# Recognition of a bacterial four-helix bundle by a minibinder

The target is a four-helix bundle protein from Ignavibacteria, possibly one domain of a longer chain. Its binding site is a largely helical face with a nonpolar middle and charged borders.

Target sequence: MRIESFSDIDSWKEARVFIKEIYKLTSHGKIEKDFGFKDQLQRVAVSIMSNIAEGFDSGSKKSFISFLNYAYRSATEVQSLLFIALDIDYISNEQFNTLTEKTNKIKNLIGGFIQYLKKSEYKPKN

Starting binder, 78 residues: DVDDKDLDELIEEVEAVLEEIIAIDEGGDDEDNEDAIFERFLRAIRILRKFAKKHGIGPEFLRKLIRRFMRRFMKVLQ

Predicted complex (target, then binder):
Amino acid sequence: MRIESFSDIDSWKEARVFIKEIYKLTSHGKIEKDFGFKDQLQRVAVSIMSNIAEGFDSGSKKSFISFLNYAYRSATEVQSLLFIALDIDYISNEQFNTLTEKTNKIKNLIGGFIQYLKKSEYKPKN
Amino acid sequence: DVDDKDLDELIEEVEAVLEEIIAIDEGGDDEDNEDAIFERFLRAIRILRKFAKKHGIGPEFLRKLIRRFMRRFMKVLQ
């Protein structure tokens, strides 16, 4: 038996925790003074949550998968920004590893749910 | 076209949802509260989507409304 709502809620919950950490990270240090980078990192991270929720409320599995793909791409973009932050000494290696692990977990939850939805859509229905 | 009165009503409806989220968050961090916060978050998205549909608003403006809500949501949860 599938637990679709639980799996989607897990990815949203993980994204929420991650985004709180991004806001905390960007409120201190060198990042705080770099408005352009701070704004971009926050907006891309936040879009993970909004895309998951929009998918959940979209009204079809096809639209749901589309929004989940956007959320996945947003998480990938966050990882790119984290690499930049590491390269320009805005975050430590330890912070980078921790944040990358969290974004990987979010991507895995989203990706797993996308694959589940694709199988459900493909199965014959009467 | 959307007038200021329609926007004020939208803002009031979304702010009511945010007030519910604040109350739930102040009650603790258990799993039931997190589920309830998620349900309220979905309701806010539905409110914004229904508003956009009612007034013939395209996806770009809807995205702006969602972005404004997200700023408020993150501010509340900090």
């Amino acid at each position: 038996m599938r637990i679709e709502s639980f799996s989607d809620i897990d990815s949203w919950k993980e994204a929420r925790v991650f985004i709180k950490e991004i806001y905390k990270l960007t409120s201190h240090g060198k990042i705080e003074k770099d408005f352009g980078f701070k704004d971009q990192l926050q907006r891309v991270a936040v879009s993970i949550m909004s895309n998951i929720a929009e998918g959940f409320d979209s009204g079809s599995k096809k639209s749901f998968i589309s929004f989940l793909n956007y959320a996945y791409r947003s998480a990938t973009e966050v990882q790119s920004l984290l690499f930049i932050a590491l390269d320009i000494d805005y975050i430590s290696n330890e912070q980078f590893n921790t944040l990358t692990e969290k974004t990987n977990k979010i991507k895995n939850l989203i990706g797993g749910f996308i694959q589940y939805l694709k199988k459900s859509e493909y199965k014959p229905k009467n | 076209d959307v007038d200021d009165k329609d926007l004020d009503e939208l803002i009031e409806e979304v702010e009511a949802v945010l007030e519910e989220i604040i109350a739930i968050d102040e009650g603790g961090d258990d799993e039931d509260n997190e589920d309830a916060i998620f349900e309220r978050f979905l309701r806010a998205i539905r409110i914004l989507r229904k508003f956009a549909k009612k007034h013939g608003i395209g996806p770009e403006f809807l995205r702006k409304l969602i972005r404004r809500f997200m700023r408020r949501f993150m501010k509340v949860l900090q």

The binder's second and third helices lie across target W12, V46, M49 and A53, with salt bridges to target K13, R16 and D57 around them. All structures are computed, and each effect on binding is a prediction from a model's scoring of the interface, not a measurement. Every design mutates the binder and is compared with the reference, the best design up to that point.

## The charged rim

E34→R/R46→N ranks worse than the starting binder. In the reference, binder E34 rests against target K13, and binder R46 forms a salt bridge with target D57. The mutations put a positive charge beside the lysine and take one away from the aspartate. Either could be costly, but the model cannot place this design reliably.

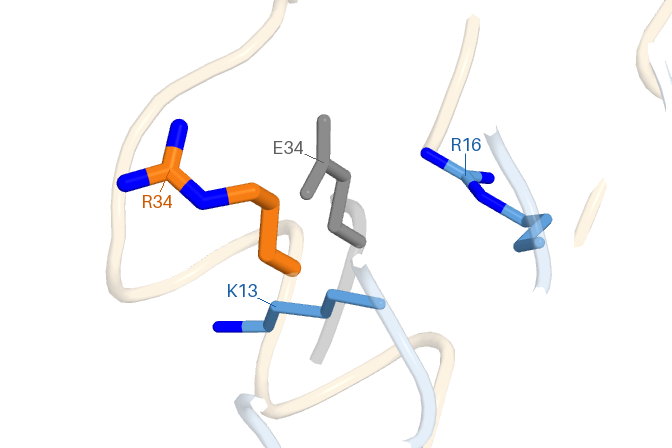
E34→R near target K13 and R16, with the old side chain in gray, the new one in orange and target residues in blue, as in all the close-ups. These views use one predicted model apiece and draw its polar contacts as dashes; only those that persist from model to model count as bonds in the text.

R46→M/I66→K is inferior by the score. Methionine cannot keep the ion pair with target D57, while lysine replaces a helix 3 isoleucine that leans on target E54. The pose is uncertain, so no compensating salt bridge can be assumed. Losing R46 is common to both designs so far, which suggests a role for it without isolating one.

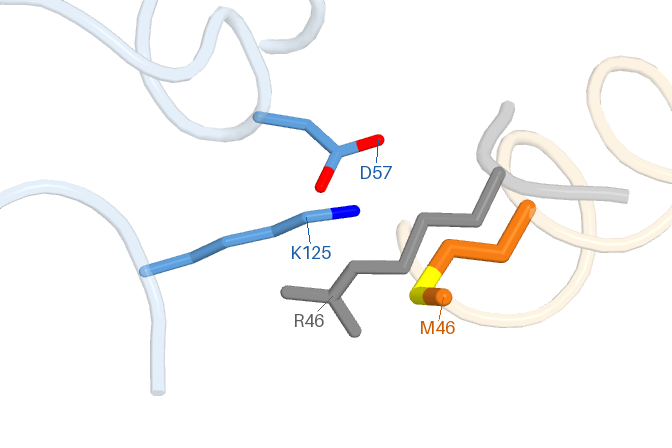
R46→M, shown with target D57 and K125.

## The central floor and its surroundings

D35→L/M70→F ranks far better and becomes the reference. Binder position 35, on helix 2, trades a salt bridge with target K13 for nonpolar contact with target I3 and I9. On helix 3, F70 keeps the methionine's contacts with target V46, M49 and S50 and extends to A53. Binder E31 and E34 also reach target F6, and binder F38 reaches I3, although binder F41 and F73 lose some contact. Greater burial of nonpolar surface is a plausible cause, but the gain belongs to the pair.

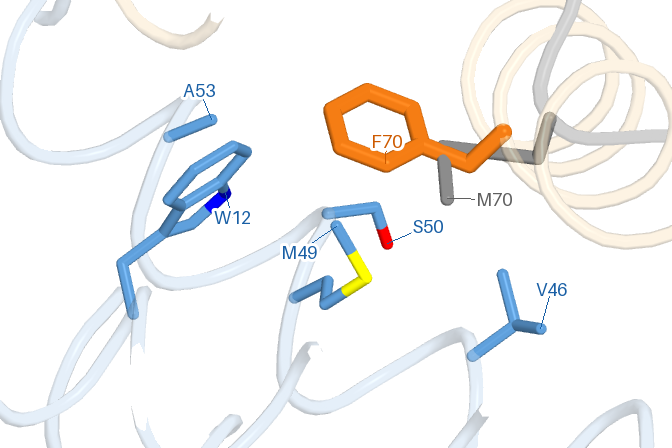
M70→F among target W12, V46, M49, S50 and A53.

With E31→D/I45→Y, the design ranks far worse. Binder E31 touches target F6 in the reference, and binder I45 sits against target A53 and E54. Aspartate shortens the first side chain, and tyrosine may be too bulky for the second site. No dependable complex emerges to distinguish these possibilities.

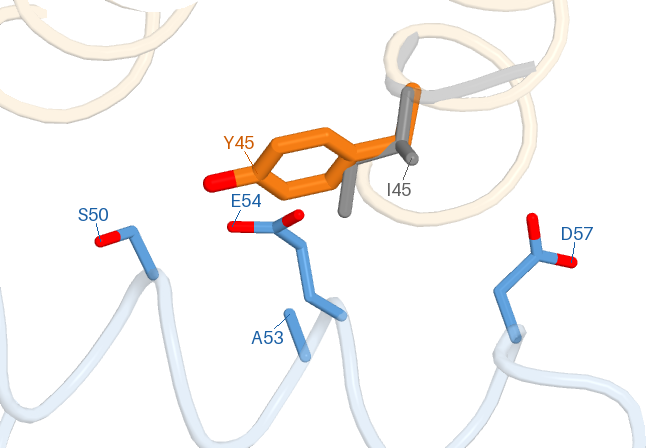
I45→Y laid onto the reference pose, beside target S50, A53, E54 and D57.

F70→L, made alone, is inferior by the score. Leucine still meets target V46 and S50 but no longer M49 or A53. Binder F41 and F73 recover contacts, while binder F38 and I45 lose their hold on target A53, and I45 also leaves E54. Leucine appears to fill the center less well, disturbing its neighbors.

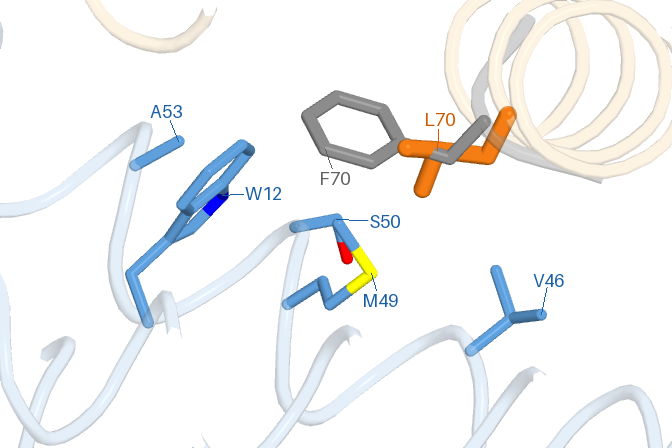
F70→L with target W12, V46, M49, S50 and A53.

D25→H/F70→K ranks far worse, and the predicted pose is unreliable. Histidine removes the helix 1 acid that pairs with target R16. Lysine brings a charge to the floor formed by target V46, M49 and A53, where shedding its water would probably be expensive. Both mutations may contribute.

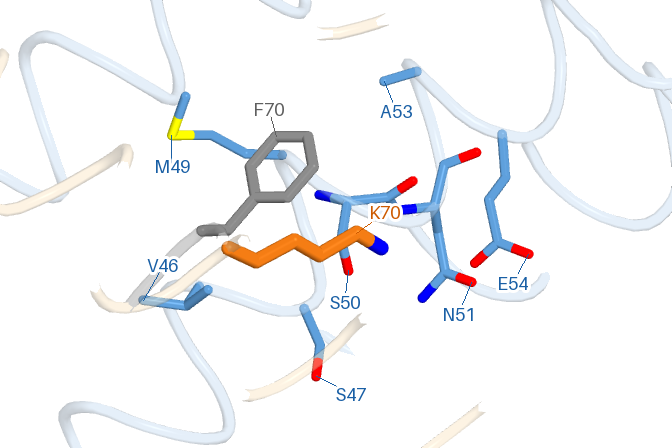
F70→K laid onto the reference pose, near target V46, M49, S50, A53 and E54.

## Around the target's N-terminal end

E34→F leaves the ranking essentially unchanged, and the reference stays. Binder E34 by now touches target F6 and forms a salt bridge with R16. Phenylalanine gives up the ion pair but lies against target F6, K13 and R16, and binder R49 gains a hydrogen bond to the backbone of target E54. Since lysine and arginine have long hydrocarbon stems, nonpolar contact may offset the lost charge pairing.

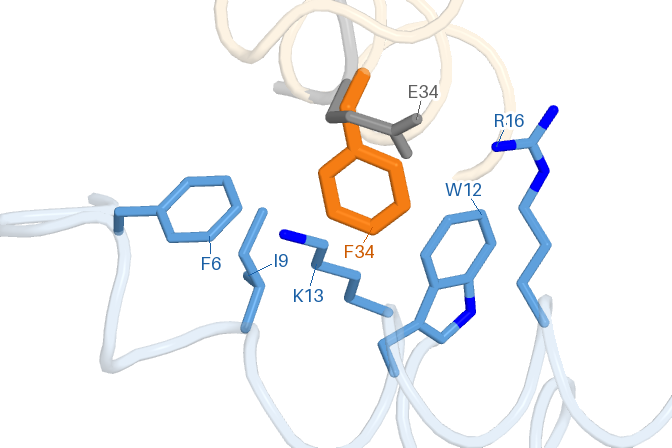
E34→F beside target F6, I9, W12, K13 and R16.

E34→D/I45→L is far inferior by the score. Binder D34 keeps target F6 and moves its salt bridge from R16 to K13. Binder L45 retains target A53 but loses E54, while binder L42 parts from target F56 and binder F70 from A53. These chemically conservative mutations seem to loosen the central fit, although their effects cannot be separated.

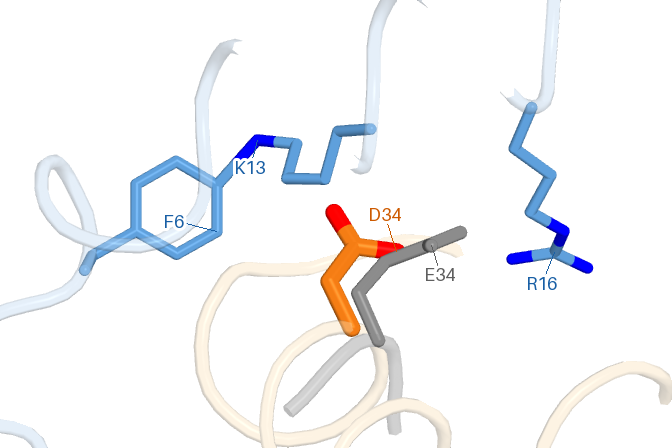
E34→D with target F6, K13 and R16.

The pair E34→I/F38→V also ranks far worse. Binder I34 exchanges the R16 salt bridge for contact with target K13 and keeps F6. Binder F38 spans target I3, I9, W12, A53 and F56, whereas valine falls short of the last two; binder F70 also loses target V46. Because position 34 tolerates a nonpolar residue, an underfilled pocket at 38 is the likelier cause.

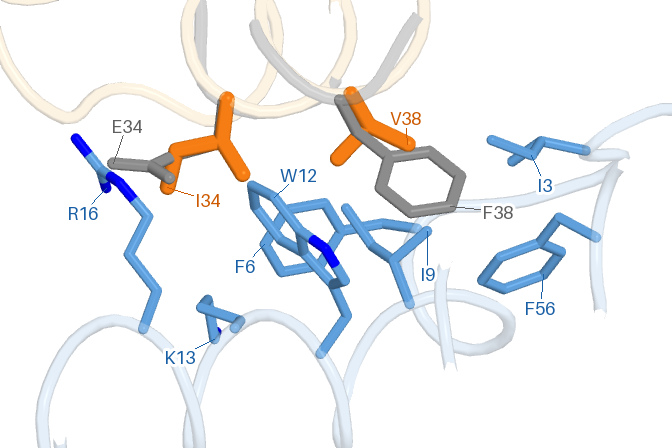
F38→V and E34→I among target I3, F6, I9, W12, K13, R16 and F56.

E34→F/F38→Y scores as far inferior, with no trustworthy pose. E34→F alone is neutral, so the loss points to the tyrosine, at least in this combination. It differs from phenylalanine only by a hydroxyl, which may find neither room nor a hydrogen-bond partner among target I3, I9, W12, A53 and F56.

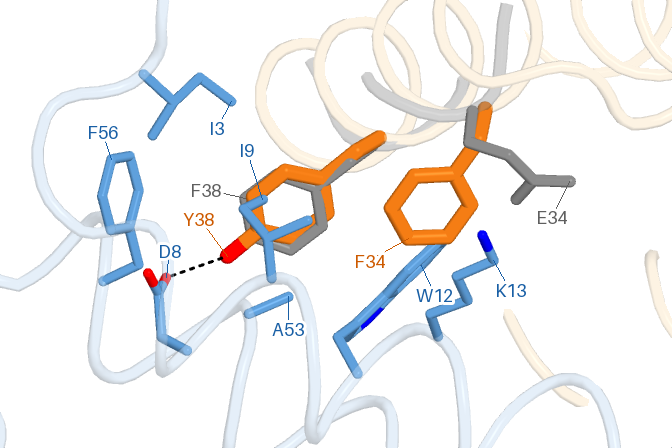
F38→Y and E34→F near target I3, I9, W12, K13, A53 and F56.

## The core and its flanks

F70→I/K75→H ranks level with the reference and is not carried forward. Binder I70 loses target A53 but keeps V46, S50 and, unlike leucine, M49. Binder K75 only grazes target Y23, and histidine makes no lasting contact. Elsewhere, binder F41, F73 and M74 gain contacts as D25, F38 and I45 lose some. An aromatic ring thus seems dispensable at 70, perhaps provided the side chain still reaches target M49.

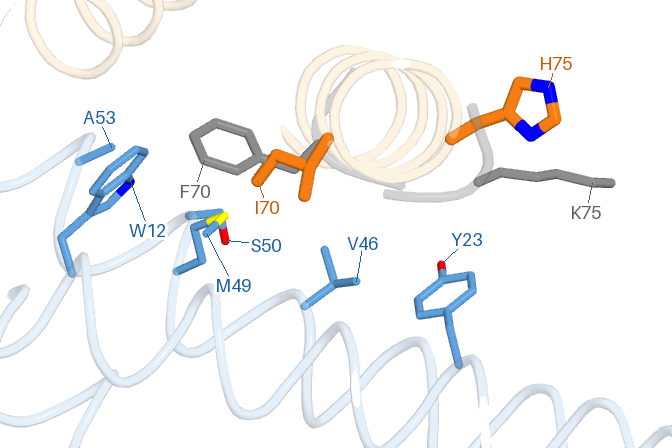
F70→I and K75→H with target W12, Y23, V46, M49, S50 and A53.

For E31→Y/L42→Q, the ranking is worse. Binder Y31 leaves target F6 and merely brushes I9, and binder E34 loses F6 too. At binder position 42, leucine's firm contact with target A53 and F56 dwindles to a glancing one, as might be expected of a polar amide on a nonpolar patch. Either loss could account for the result.

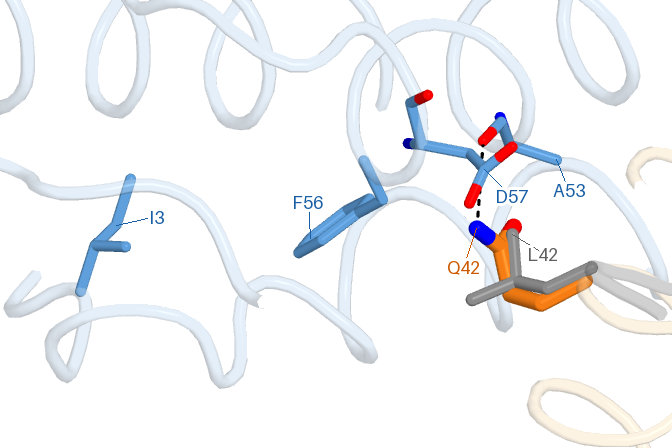
L42→Q beside target I3, A53, F56 and D57.

D29→E/E34→V is superior by the score and becomes the reference. Binder V34 gives up the salt bridge with target R16 and rests on F6 and the stem of K13. Position 29, in a binder loop, has no persistent target contact as either acid. A compact nonpolar residue may suit position 34, but the contacts do not fully explain the gain: phenylalanine there is neutral, and valine is not tested alone.

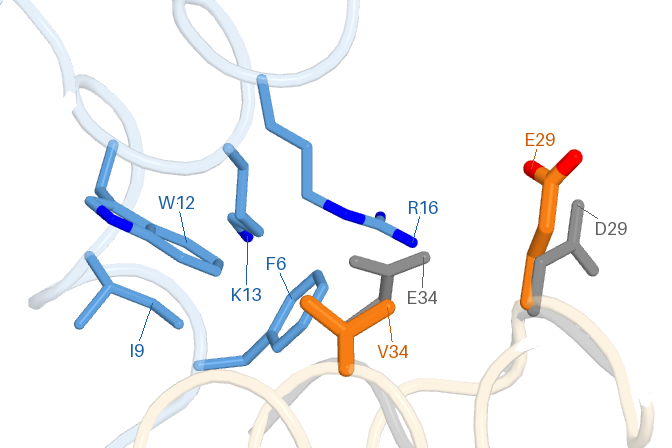
E34→V and D29→E with target F6, I9, W12, K13 and R16.

R63→Y/K75→E ranks far worse and cannot be docked with confidence. Both helix 3 residues make only marginal contact in the reference, R63 with target N51 and E54, and K75 with target Y23. Such slight contacts do not explain so large a loss. A shift toward negative charge on an already acidic binder is one possibility.

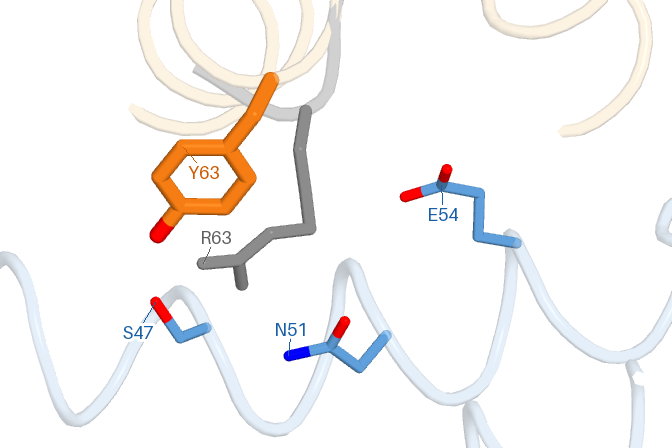
R63→Y laid onto the reference pose, near target S47, N51 and E54.

E31→I/F38→Y is likewise far inferior, and its binding mode is unresolved. Isoleucine replaces the binder glutamate next to target F6, and tyrosine again brings a hydroxyl to the nonpolar pocket by target I9 and W12. A second large loss with Y38, under a different partner mutation, strengthens the case against it.

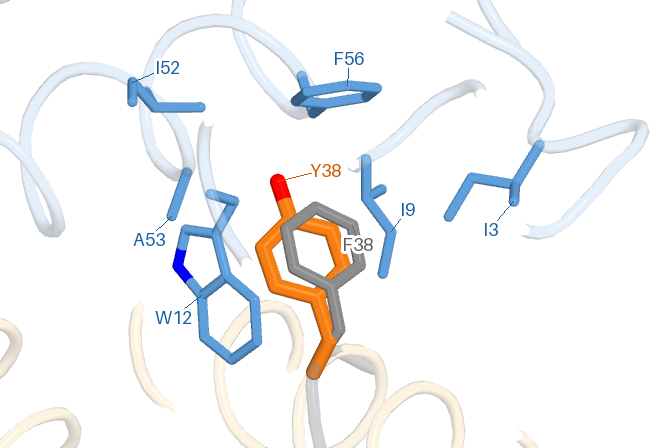
F38→Y laid onto the reference pose, among target I3, I9, W12, I52, A53 and F56.

D25→E/L35→K ranks far worse, leaving no reliable complex to inspect. In the reference, binder D25 pairs with target R16 and K20, and binder L35 lightly touches target I3, F6 and I9. Glutamate keeps the charge but alters its reach, while lysine puts a charge beside a nonpolar patch. The lysine is the more drastic change, though neither is isolated.

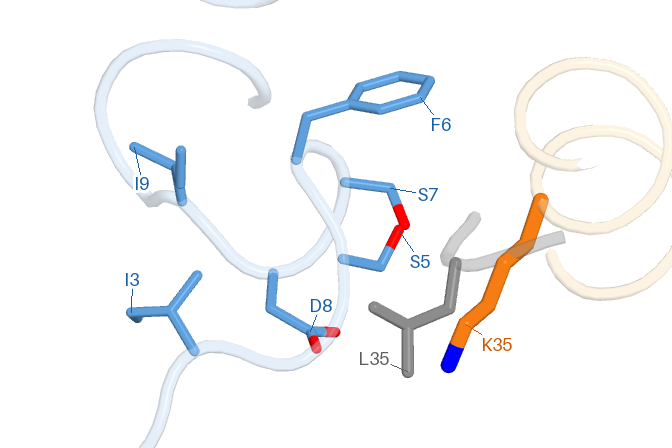
L35→K with target I3, F6, I9 and neighboring residues.

## Along the target helix from R43 to D57

The single mutation I45→V ranks better, making it the reference. One methylene smaller, binder V45 keeps target E54 and exchanges A53 for D57. Helix 3 gains contacts: binder R63 meets target F67, binder R67 hydrogen-bonds to target S47, and the backbone of binder R71 bonds to target Y23. In return, binder F38 loses target A53, binder F70 loses target V46, and binder Q78 loses a hydrogen bond to target S27. The smaller residue may let the binder settle differently, consistent with the poor showing of designs carrying leucine or tyrosine here.

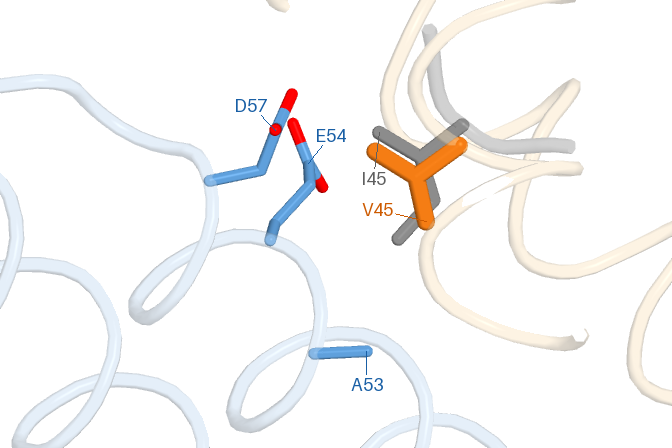
I45→V beside target A53, E54 and D57.

R67→H is far inferior by the score. Binder R67 lies along target R43, V46 and S47 and hydrogen-bonds to S47, despite the nearby like charge of R43. Histidine touches the same residues but bonds to the backbone of R43 instead, and the bond from binder R71 to target Y23 disappears. Arginine's reach and hydrogen bonding apparently outweigh any repulsion.

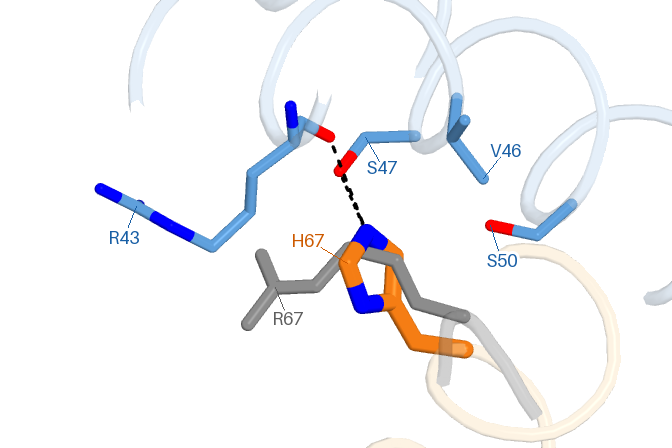
R67→H with target R43, V46, S47 and S50.

## What the target wants from a binder

The best design carries D29→E/E34→V/D35→L/I45→V/M70→F and ranks far better than the start, with a confidently predicted interface. In this complex, binder E29 now joins D25 in pairing with target R16 and also reaches K20.

Final binder: DVDDKDLDELIEEVEAVLEEIIAIDEGGEDEDNVLAIFERFLRAVRILRKFAKKHGIGPEFLRKLIRRFFRRFMKVLQ

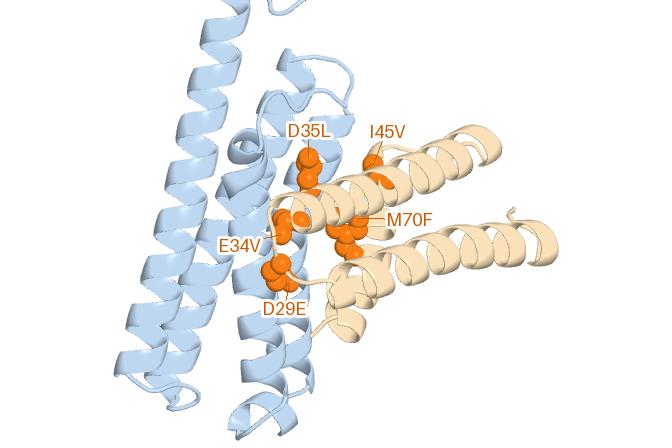
The final complex, with the target in pale blue, the binder in pale orange and the side chains that differ from the start as orange spheres.

The predictions favor a nonpolar core anchored by binder F38, against target I3, I9, W12 and F56, and by binder position 70, over target M49. Phenylalanine is preferred at 38. At 70, phenylalanine and apparently isoleucine serve, while leucine does less well. Binder V34 and L35 cover target F6, L42 covers target A53 and F56, and position 45 favors the small valine. Binder F41 and M74 complete the core but are untested.

At the rim, the predictions favor keeping arginine at binder position 67, by target S47. With less certainty, they support arginine at 46, opposite target D57, and acids at 25 and 29, facing target R16 and K20.

The clearest things to avoid are tyrosine at binder position 38 and histidine at 67. Paired mutations also argue against valine at 38, larger residues at 45, and charged or polar side chains at 35, 42 and 70.